Changing an antibody Fv against a Haloarcula DUF7344 protein

The target was a DUF7344 domain-containing protein from Haloarcula sp. Atlit-47R, and the binder was an antibody Fv. All structures and outcomes described here were computed, not measured.

Target sequence: MIERLNDSEYYRILSSDRRRTTLEVLTEQTDPVELESLAREVATRENDGDAVTEEIVNQVACTLHHIHLPKMADFGVVDYHANATRIESYS

Starting design: VH: EVQLVESGGGVVQPGRSLRLSCAASEFTFSSYDMHWVRQAPGKGLEWVALIFGDGSFKYYADSVKGRFTISRDNSKNTLYLQMNSLRAEDTAVYYCARLVLYYYKENKDSDVWGQGTTVTVSS VL: EIVMTQSPAFMSATPGDKVNISCKASQDLGDDLNWYQQKPGEAAIFIIQEANILLPGISPRFSGSGYGTDFTLTINNIESEDAAYYFCLQYGLSSYTFGGGTKVEIK

Structure prediction before any mutation:
Amino acid sequence: MIERLNDSEYYRILSSDRRRTTLEVLTEQTDPVELESLAREVATRENDGDAVTEEIVNQVACTLHHIHLPKMADFGVVDYHANATRIESYS
Amino acid sequence: EVQLVESGGGVVQPGRSLRLSCAASEFTFSSYDMHWVRQAPGKGLEWVALIFGDGSFKYYADSVKGRFTISRDNSKNTLYLQMNSLRAEDTAVYYCARLVLYYYKENKDSDVWGQGTTVTVSS
Amino acid sequence: EIVMTQSPAFMSATPGDKVNISCKASQDLGDDLNWYQQKPGEAAIFIIQEANILLPGISPRFSGSGYGTDFTLTINNIESEDAAYYFCLQYGLSSYTFGGGTKVEIK
Repeated sequence: MIERLNDSEYYRILSSDRRRTTLEVLTEQTDPVELESLAREVATRENDGDAVTEEIVNQVACTLHHIHLPKMADFGVVDYHANATRIESYS
Repeated sequence: EVQLVESGGGVVQPGRSLRLSCAASEFTFSSYDMHWVRQAPGKGLEWVALIFGDGSFKYYADSVKGRFTISRDNSKNTLYLQMNSLRAEDTAVYYCARLVLYYYKENKDSDVWGQGTTVTVSS
Repeated sequence: EIVMTQSPAFMSATPGDKVNISCKASQDLGDDLNWYQQKPGEAAIFIIQEANILLPGISPRFSGSGYGTDFTLTINNIESEDAAYYFCLQYGLSSYTFGGGTKVEIK
């Protein structure tokens, strides 16, 4: 999926540490992935694998839901079902 | 046309409570996340709170955390902001908003803002 | 928390001018910054996405530039209809944060 992006699309998706981490998590998980589960794993990795508070998980979920997942879906990297908060990656 | 109409603003003393309402029409309310944004006199916009379309997630600015509660009743197409322990610095016009934070071509939605309701906190 | 510093707070311009509005972030945002226009008594309008992507229907006189911590909204050949408040919004790793706003008046 990521290999099909042109150079401009590549930089727009991979310019964010959070989007890079999100893509890594999605490649390791079985579709479909729930937003809350994705946000928790992303937050944990951003905290060097240590436990995170629910407030931090919710903050991550918020930005994934409004910005990062829609942007990744726009480029065809994922299929984000926003009303169901469910992610399917194009593997 | 898509509309958001706020109500419930007023003048209150510090330490008191107010509940703001926002009536939504002409769109599928439960499908959209909703926001409260405020603007103090002579100041810029300050984001206050958000709630997901199904109510599953709520998030608050640090300035209001623990005092304000966002909620929604999807059966009534209504968004709420319960404001407790009000302070002078909460004085502002409060806007209800449906924000599009990332635009792409298949999404024909635009930002929708209400007209605002004024909250004044003074002795 | 991310602090957004927007400048100037106020400016006055003459039709035909080129106007620059600055937003500076306390943390690296990459390109995760939007620009909005708000005319008095009206809803805000989303004009620039991802620092430099002009939205459909927005005049090409508007452009955005910047990456990381320093961002600029430019209005070329400013017109009387451009009198408004302009705000940046960050949506990076933290909660959403607006800049303090810039009031633009046209003489």

Residues are numbered sequentially along each chain, not by an antibody scheme. Binder residues are marked VH or VL, and unmarked residues belong to the target.

The starting Fv lay across a largely helical stretch of the target, from E55 to D74. In the middle, VH D33 hydrogen-bonded to H65 and H66, while VH L50, VH L101 and VL Y96 also gathered around H66 and VL Y91 rested against I67. VH F57 and VH Y59 covered the end near N58 and Q59, and VH Y102 and VH Y104 reached D74. To one side, the acidic VL D31, VL D32 and VL E50 faced a basic patch formed by R12, R19 and K71. This design was the first lead.

1. The first candidate combined VH D33V/Y59W with VL G92I. VH D33 had hydrogen-bonded to H65 and H66, VH Y59 had done so with Q59, and VL G92 had grazed R18 and H68. When these changes were introduced, the predicted complex was about as tight as before, so the lead stayed. VH V33 lay against both histidines, VH W59 leaned on Q59, and VL I92 only brushed R18. Nonpolar contact and a new hydrogen bond from VH H35 to H66 may have offset the lost bonds.

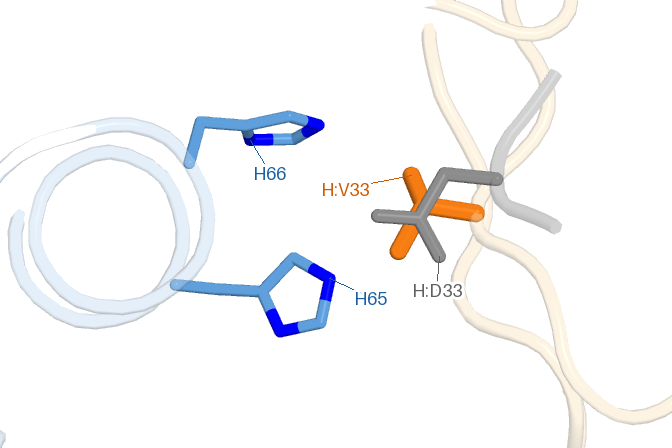
VH D33V beside target H65 and H66, with the old side chain in gray, the new one in orange and target residues in blue. Throughout, dashed lines are the polar contacts of just the one model drawn; a bond that most other predictions lack is treated as absent in the text.

2. In VH S31N/Y59T, the changes replaced a serine at the fringe of N83 and the tyrosine bonded to Q59. The pair was evaluated for its predicted effect on binding, and the call was neutral, leaving the lead in place. VH N31 remained marginal, VH T59 settled against C62, and VL N52 gained a hydrogen bond to R12. The tyrosine's bond to Q59 appeared dispensable.

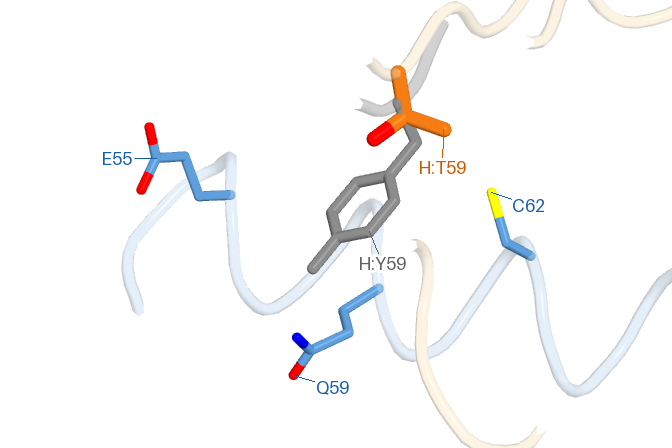
VH Y59T with target E55, Q59 and C62.

3. VH S31A removed the hydroxyl from the same serine near N83. The computed verdict on this variant was inconsequential, and it was not kept. Alanine skimmed N83 just as serine had, suggesting that the hydroxyl contributed little.

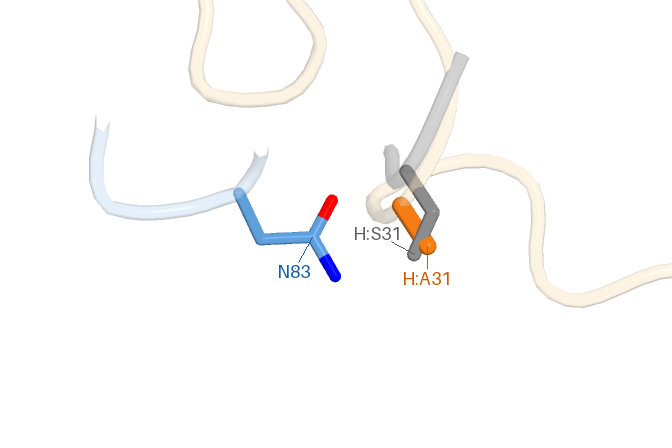
VH S31A beside target N83.

4. VH D33N/L101W altered the aspartate bonded to H65 and H66 and the leucine lying against H66 and I67. Under these changes, predicted affinity went down, and the candidate was dropped. The Fv could not be placed reliably, so no contacts explained the loss. A bulky tryptophan may have crowded the central histidine, but its effect could not be separated from the asparagine's.

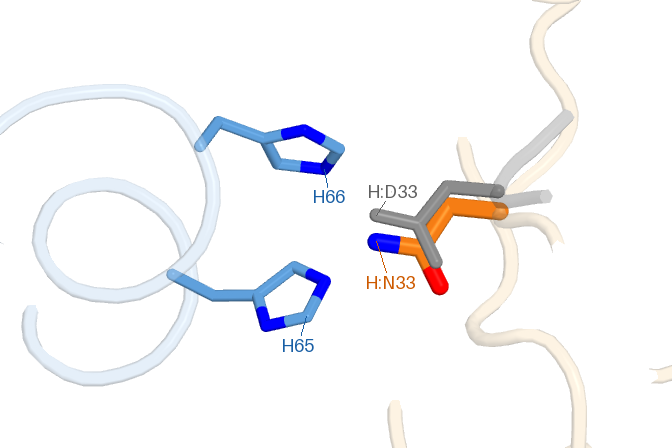
VH D33N with target H65 and H66.

5. VH Y59S came with VL D31N, replacing the tyrosine on Q59 and an aspartate salt-bridged to K71. In a word, the prediction was neutral, and the current lead stood. VH S59 made only glancing contact with Q59 and C62, while VL N31 hydrogen-bonded to S15. Neither the ring nor that salt bridge seemed essential in this pose.

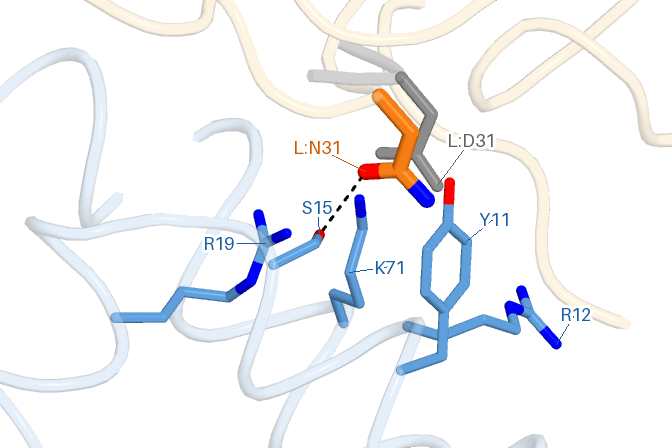
VL D31N with target Y11, R12, S15, R19 and K71.

6. VH D33Q changed only the aspartate that held H65 and H66. When it was introduced, the modelled complex was weaker, and the change was discarded. No dependable pose emerged. Since compact valine had been tolerated in the first candidate, glutamine's extra length was a more plausible cause than loss of charge alone.

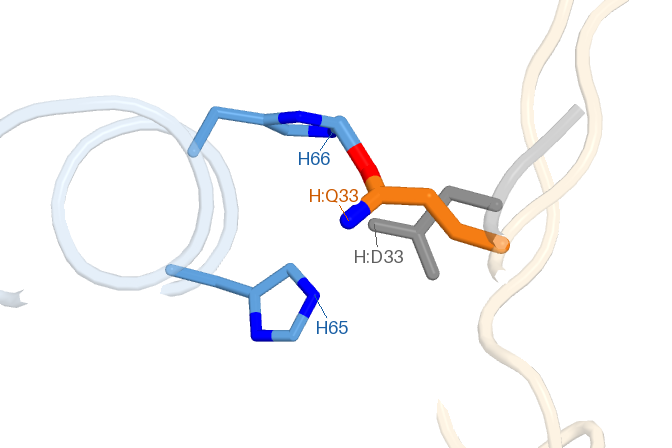
VH D33Q with target H65 and H66.

7. The next candidate joined VH H35Q to VL D31W/L93H. VH H35 had lightly touched H66, VL D31 had paired with K71, and the backbone of VL L93 had hydrogen-bonded to R18. Evaluated for predicted binding, the set was called neutral and was not carried forward. VL W31 lay against R12 and bonded to S15, while the other two new residues found no lasting partner. Gains such as VH Y59 bonding to E55 may have balanced the salt bridges lost by VL D31, VL D32 and VL E50.

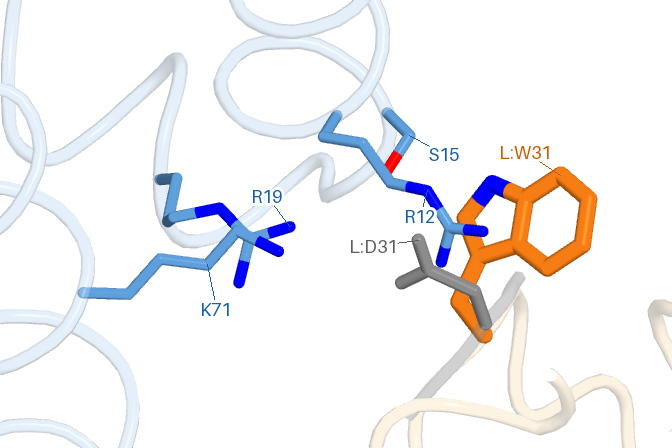
VL D31W with target R12, S15, R19 and K71.

8. VH D33R with VL Y91V/L93F replaced, respectively, the partner of H65 and H66, the ring on I67 and the residue whose backbone bonded to R18. The computed verdict was detrimental, so the lead was unchanged. The pose was too uncertain for contacts to be read. A long, positive arginine beside the histidines and reduced cover for I67 were both possible causes.

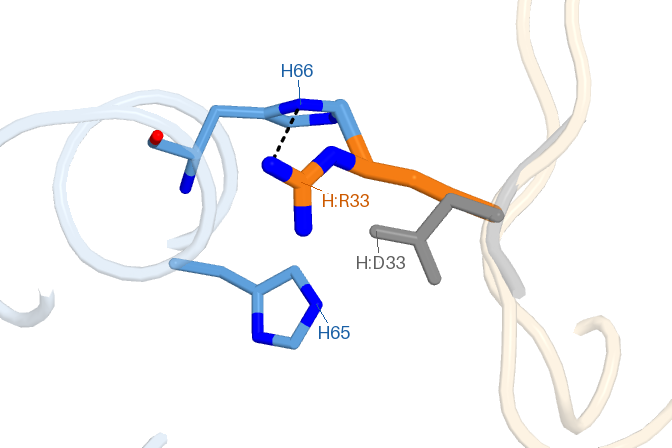
VH D33R with target H65 and H66.

9. VL D32N turned the aspartate salt-bridged to R19 into a neutral amide of similar size. Under this single change, predicted affinity went up sharply, and the candidate became the current lead. VL N32 now sat against I67, and the pose adjusted. VH Y59 traded its packing against Q59 for hydrogen bonds to the backbone of N58 and C62, and VH D62 no longer lay close to the like-charged E55. Burying a charge beside a hydrophobic residue is costly, so removing it probably allowed a better seat on the helix.

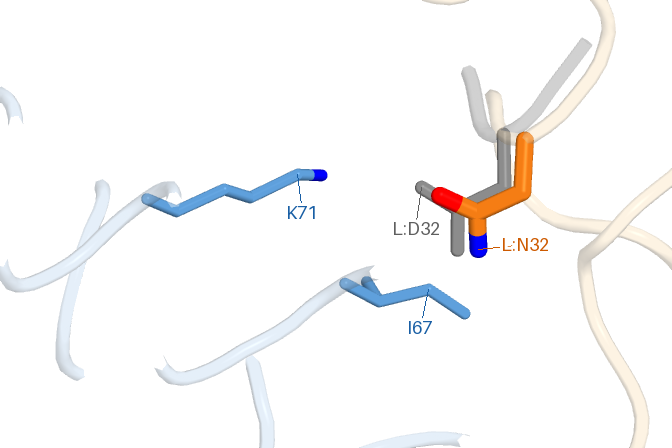
VL D32N with target I67 and K71, the old binder laid onto the new pose.

10. On that new lead, VL Y91Q exchanged the aromatic ring against I67 for a flexible polar chain. Summed up in a word, the prediction was worse, and the tyrosine stayed. Glutamine still reached I67, but it presumably offered the isoleucine less nonpolar surface than a ring did.

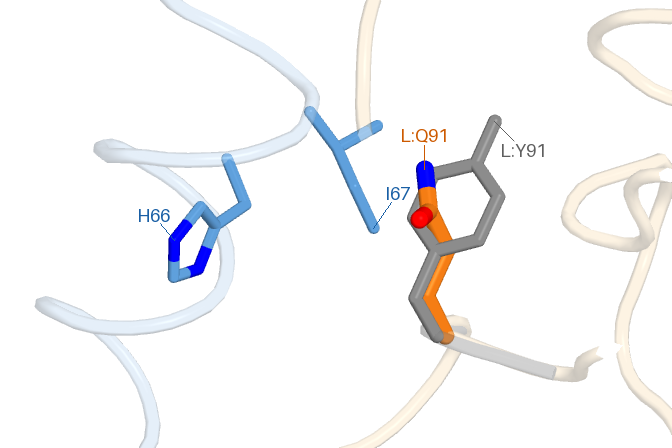
VL Y91Q with target H66 and I67.

11. VH D54N was paired with VL S95P. In the current lead, the aspartate hydrogen-bonded to T85, and the serine had no consistent target contact. When both changes were introduced, the predicted complex was tighter, and both were carried forward. VH N54 kept the bond to T85 and added one to the backbone of N83, plausibly because an amide can donate hydrogen bonds. VL P95 stayed off the target but may have stiffened its loop, where the VL S94 backbone now bonded to Q59 and VL Y96 pressed against H66. Either change could have been responsible.

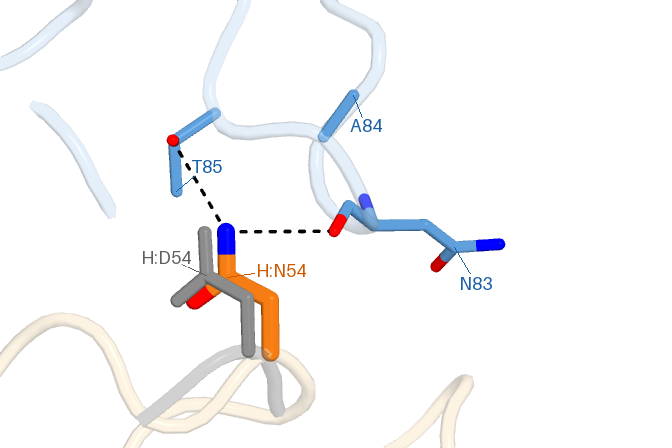
VH D54N with target N83, A84 and T85.

12. VH Y104R came with VL Y91W/S94V. In the current lead, VH Y104 rested on P70, VL Y91 touched I67, and VL S94 bonded to Q59 through its backbone. The call on predicted binding was favorable, making this candidate the current lead. VH R104 formed a salt bridge with D74, although VH Y102 let go of D74 and K71. VL W91 spanned H66 and I67, and VL V94 kept the backbone bond while fitting against Q59 and C62. Charge pairing and broader nonpolar contact were both plausible contributors, but no change was tested alone.

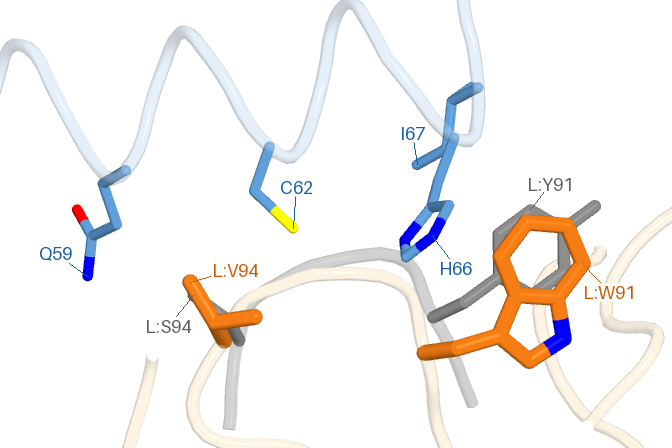
VL Y91W/S94V with target Q59, C62, H66 and I67.

13. VH G53A/K105R and VL L55Q altered three residues with no persistent hold on the target. The computed verdict was inconsequential, and the lead remained. VH A53 brushed N83, VH R105 grazed D74 and F75, and VL Q55 found no regular partner. These contacts were probably too slight to matter.

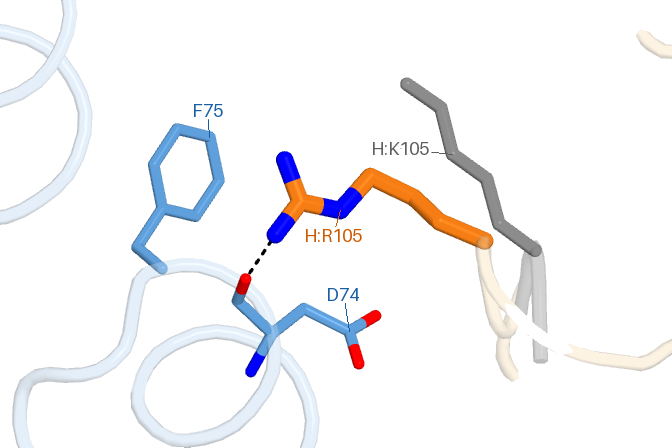
VH K105R with target D74 and F75.

14. VH G53A/K105R changed the same two unengaged VH residues while retaining VL L55. Under this pair, predicted affinity held steady, and neither change was adopted. VH A53 sat more firmly against N83, VH R105 skimmed D74, and VH Y102 regained K71 and D74. The added contacts did not explain the flat result, a reminder that more contact need not improve a design.

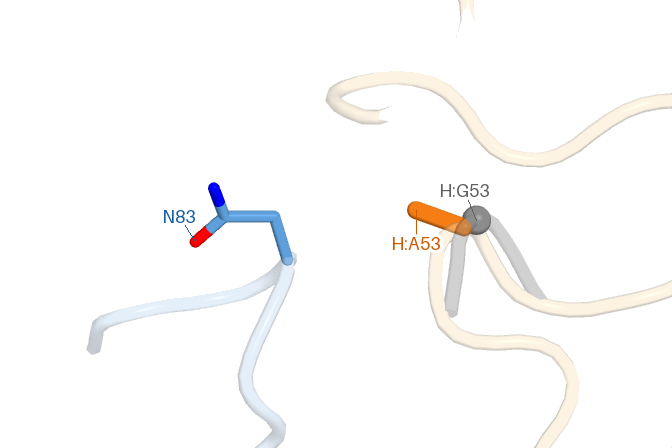
VH G53A beside target N83.

15. VH S31G/L50R replaced the peripheral serine near N83 and the leucine nestled against H66. Put briefly, the prediction was much worse, and the candidate was rejected. VH R50 hydrogen-bonded to H66, but VH D33 lost its own bond to that histidine, and VH N54 lost its contacts with N83 and T85. Because VH position 31 had tolerated other changes, a long charged side chain in the core was the likelier cause, though it was not isolated.

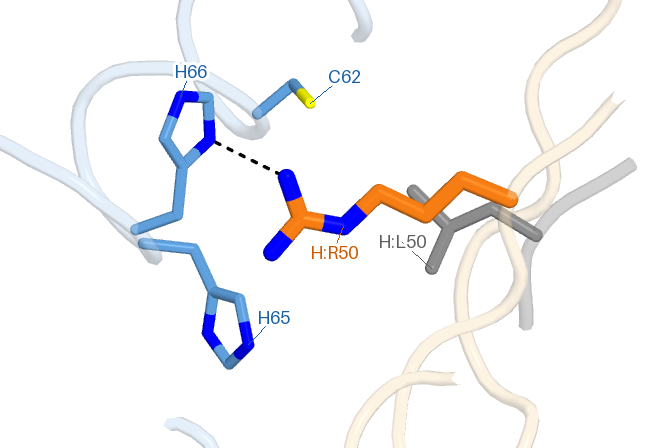
VH L50R with target C62, H65 and H66.

The best design overall was candidate 12, carrying VH D54N/Y104R and VL D32N/Y91W/S94V/S95P. It was predicted to bind far better than the starting design, with a confidently modelled interface.

Final design: VH: EVQLVESGGGVVQPGRSLRLSCAASEFTFSSYDMHWVRQAPGKGLEWVALIFGNGSFKYYADSVKGRFTISRDNSKNTLYLQMNSLRAEDTAVYYCARLVLYYRKENKDSDVWGQGTTVTVSS VL: EIVMTQSPAFMSATPGDKVNISCKASQDLGDNLNWYQQKPGEAAIFIIQEANILLPGISPRFSGSGYGTDFTLTINNIESEDAAYYFCLQWGLVPYTFGGGTKVEIK

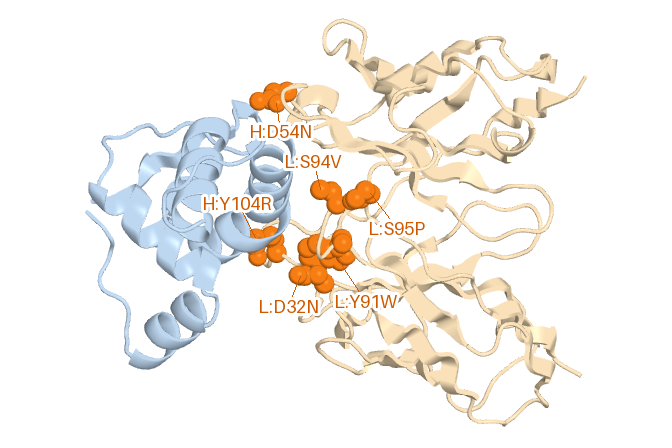
The whole final complex, with the target in pale blue, the binder in pale orange and the side chains that differ from the start as orange spheres.

The predictions favored a binder that enclosed target H66 and I67 with mostly uncharged side chains. VH L50, VH L101, VH Y102 and VL Y96 surrounded H66, with VH D33 and VL Y96 supplying hydrogen bonds. Beside I67, the clearest preferences were neutral asparagine over aspartate at VL 32 and an aromatic ring at VL 91.

Around this core, VH F52, VH F57 and VH Y59 laid aromatic rings along the helix. The predictions also favored an amide at VH 54 near N83 and T85, a positive charge at VH 104 facing D74, a small hydrophobe at VL 94 against Q59 and C62, and proline at VL 95, although each was tested only in combination.

They argued against long side chains at VH 33, a flexible polar residue at VL 91 and, probably, arginine at VH 50. The changes tried at VH 31, VH 53, VH 105 and VL 31 offered no predicted gain.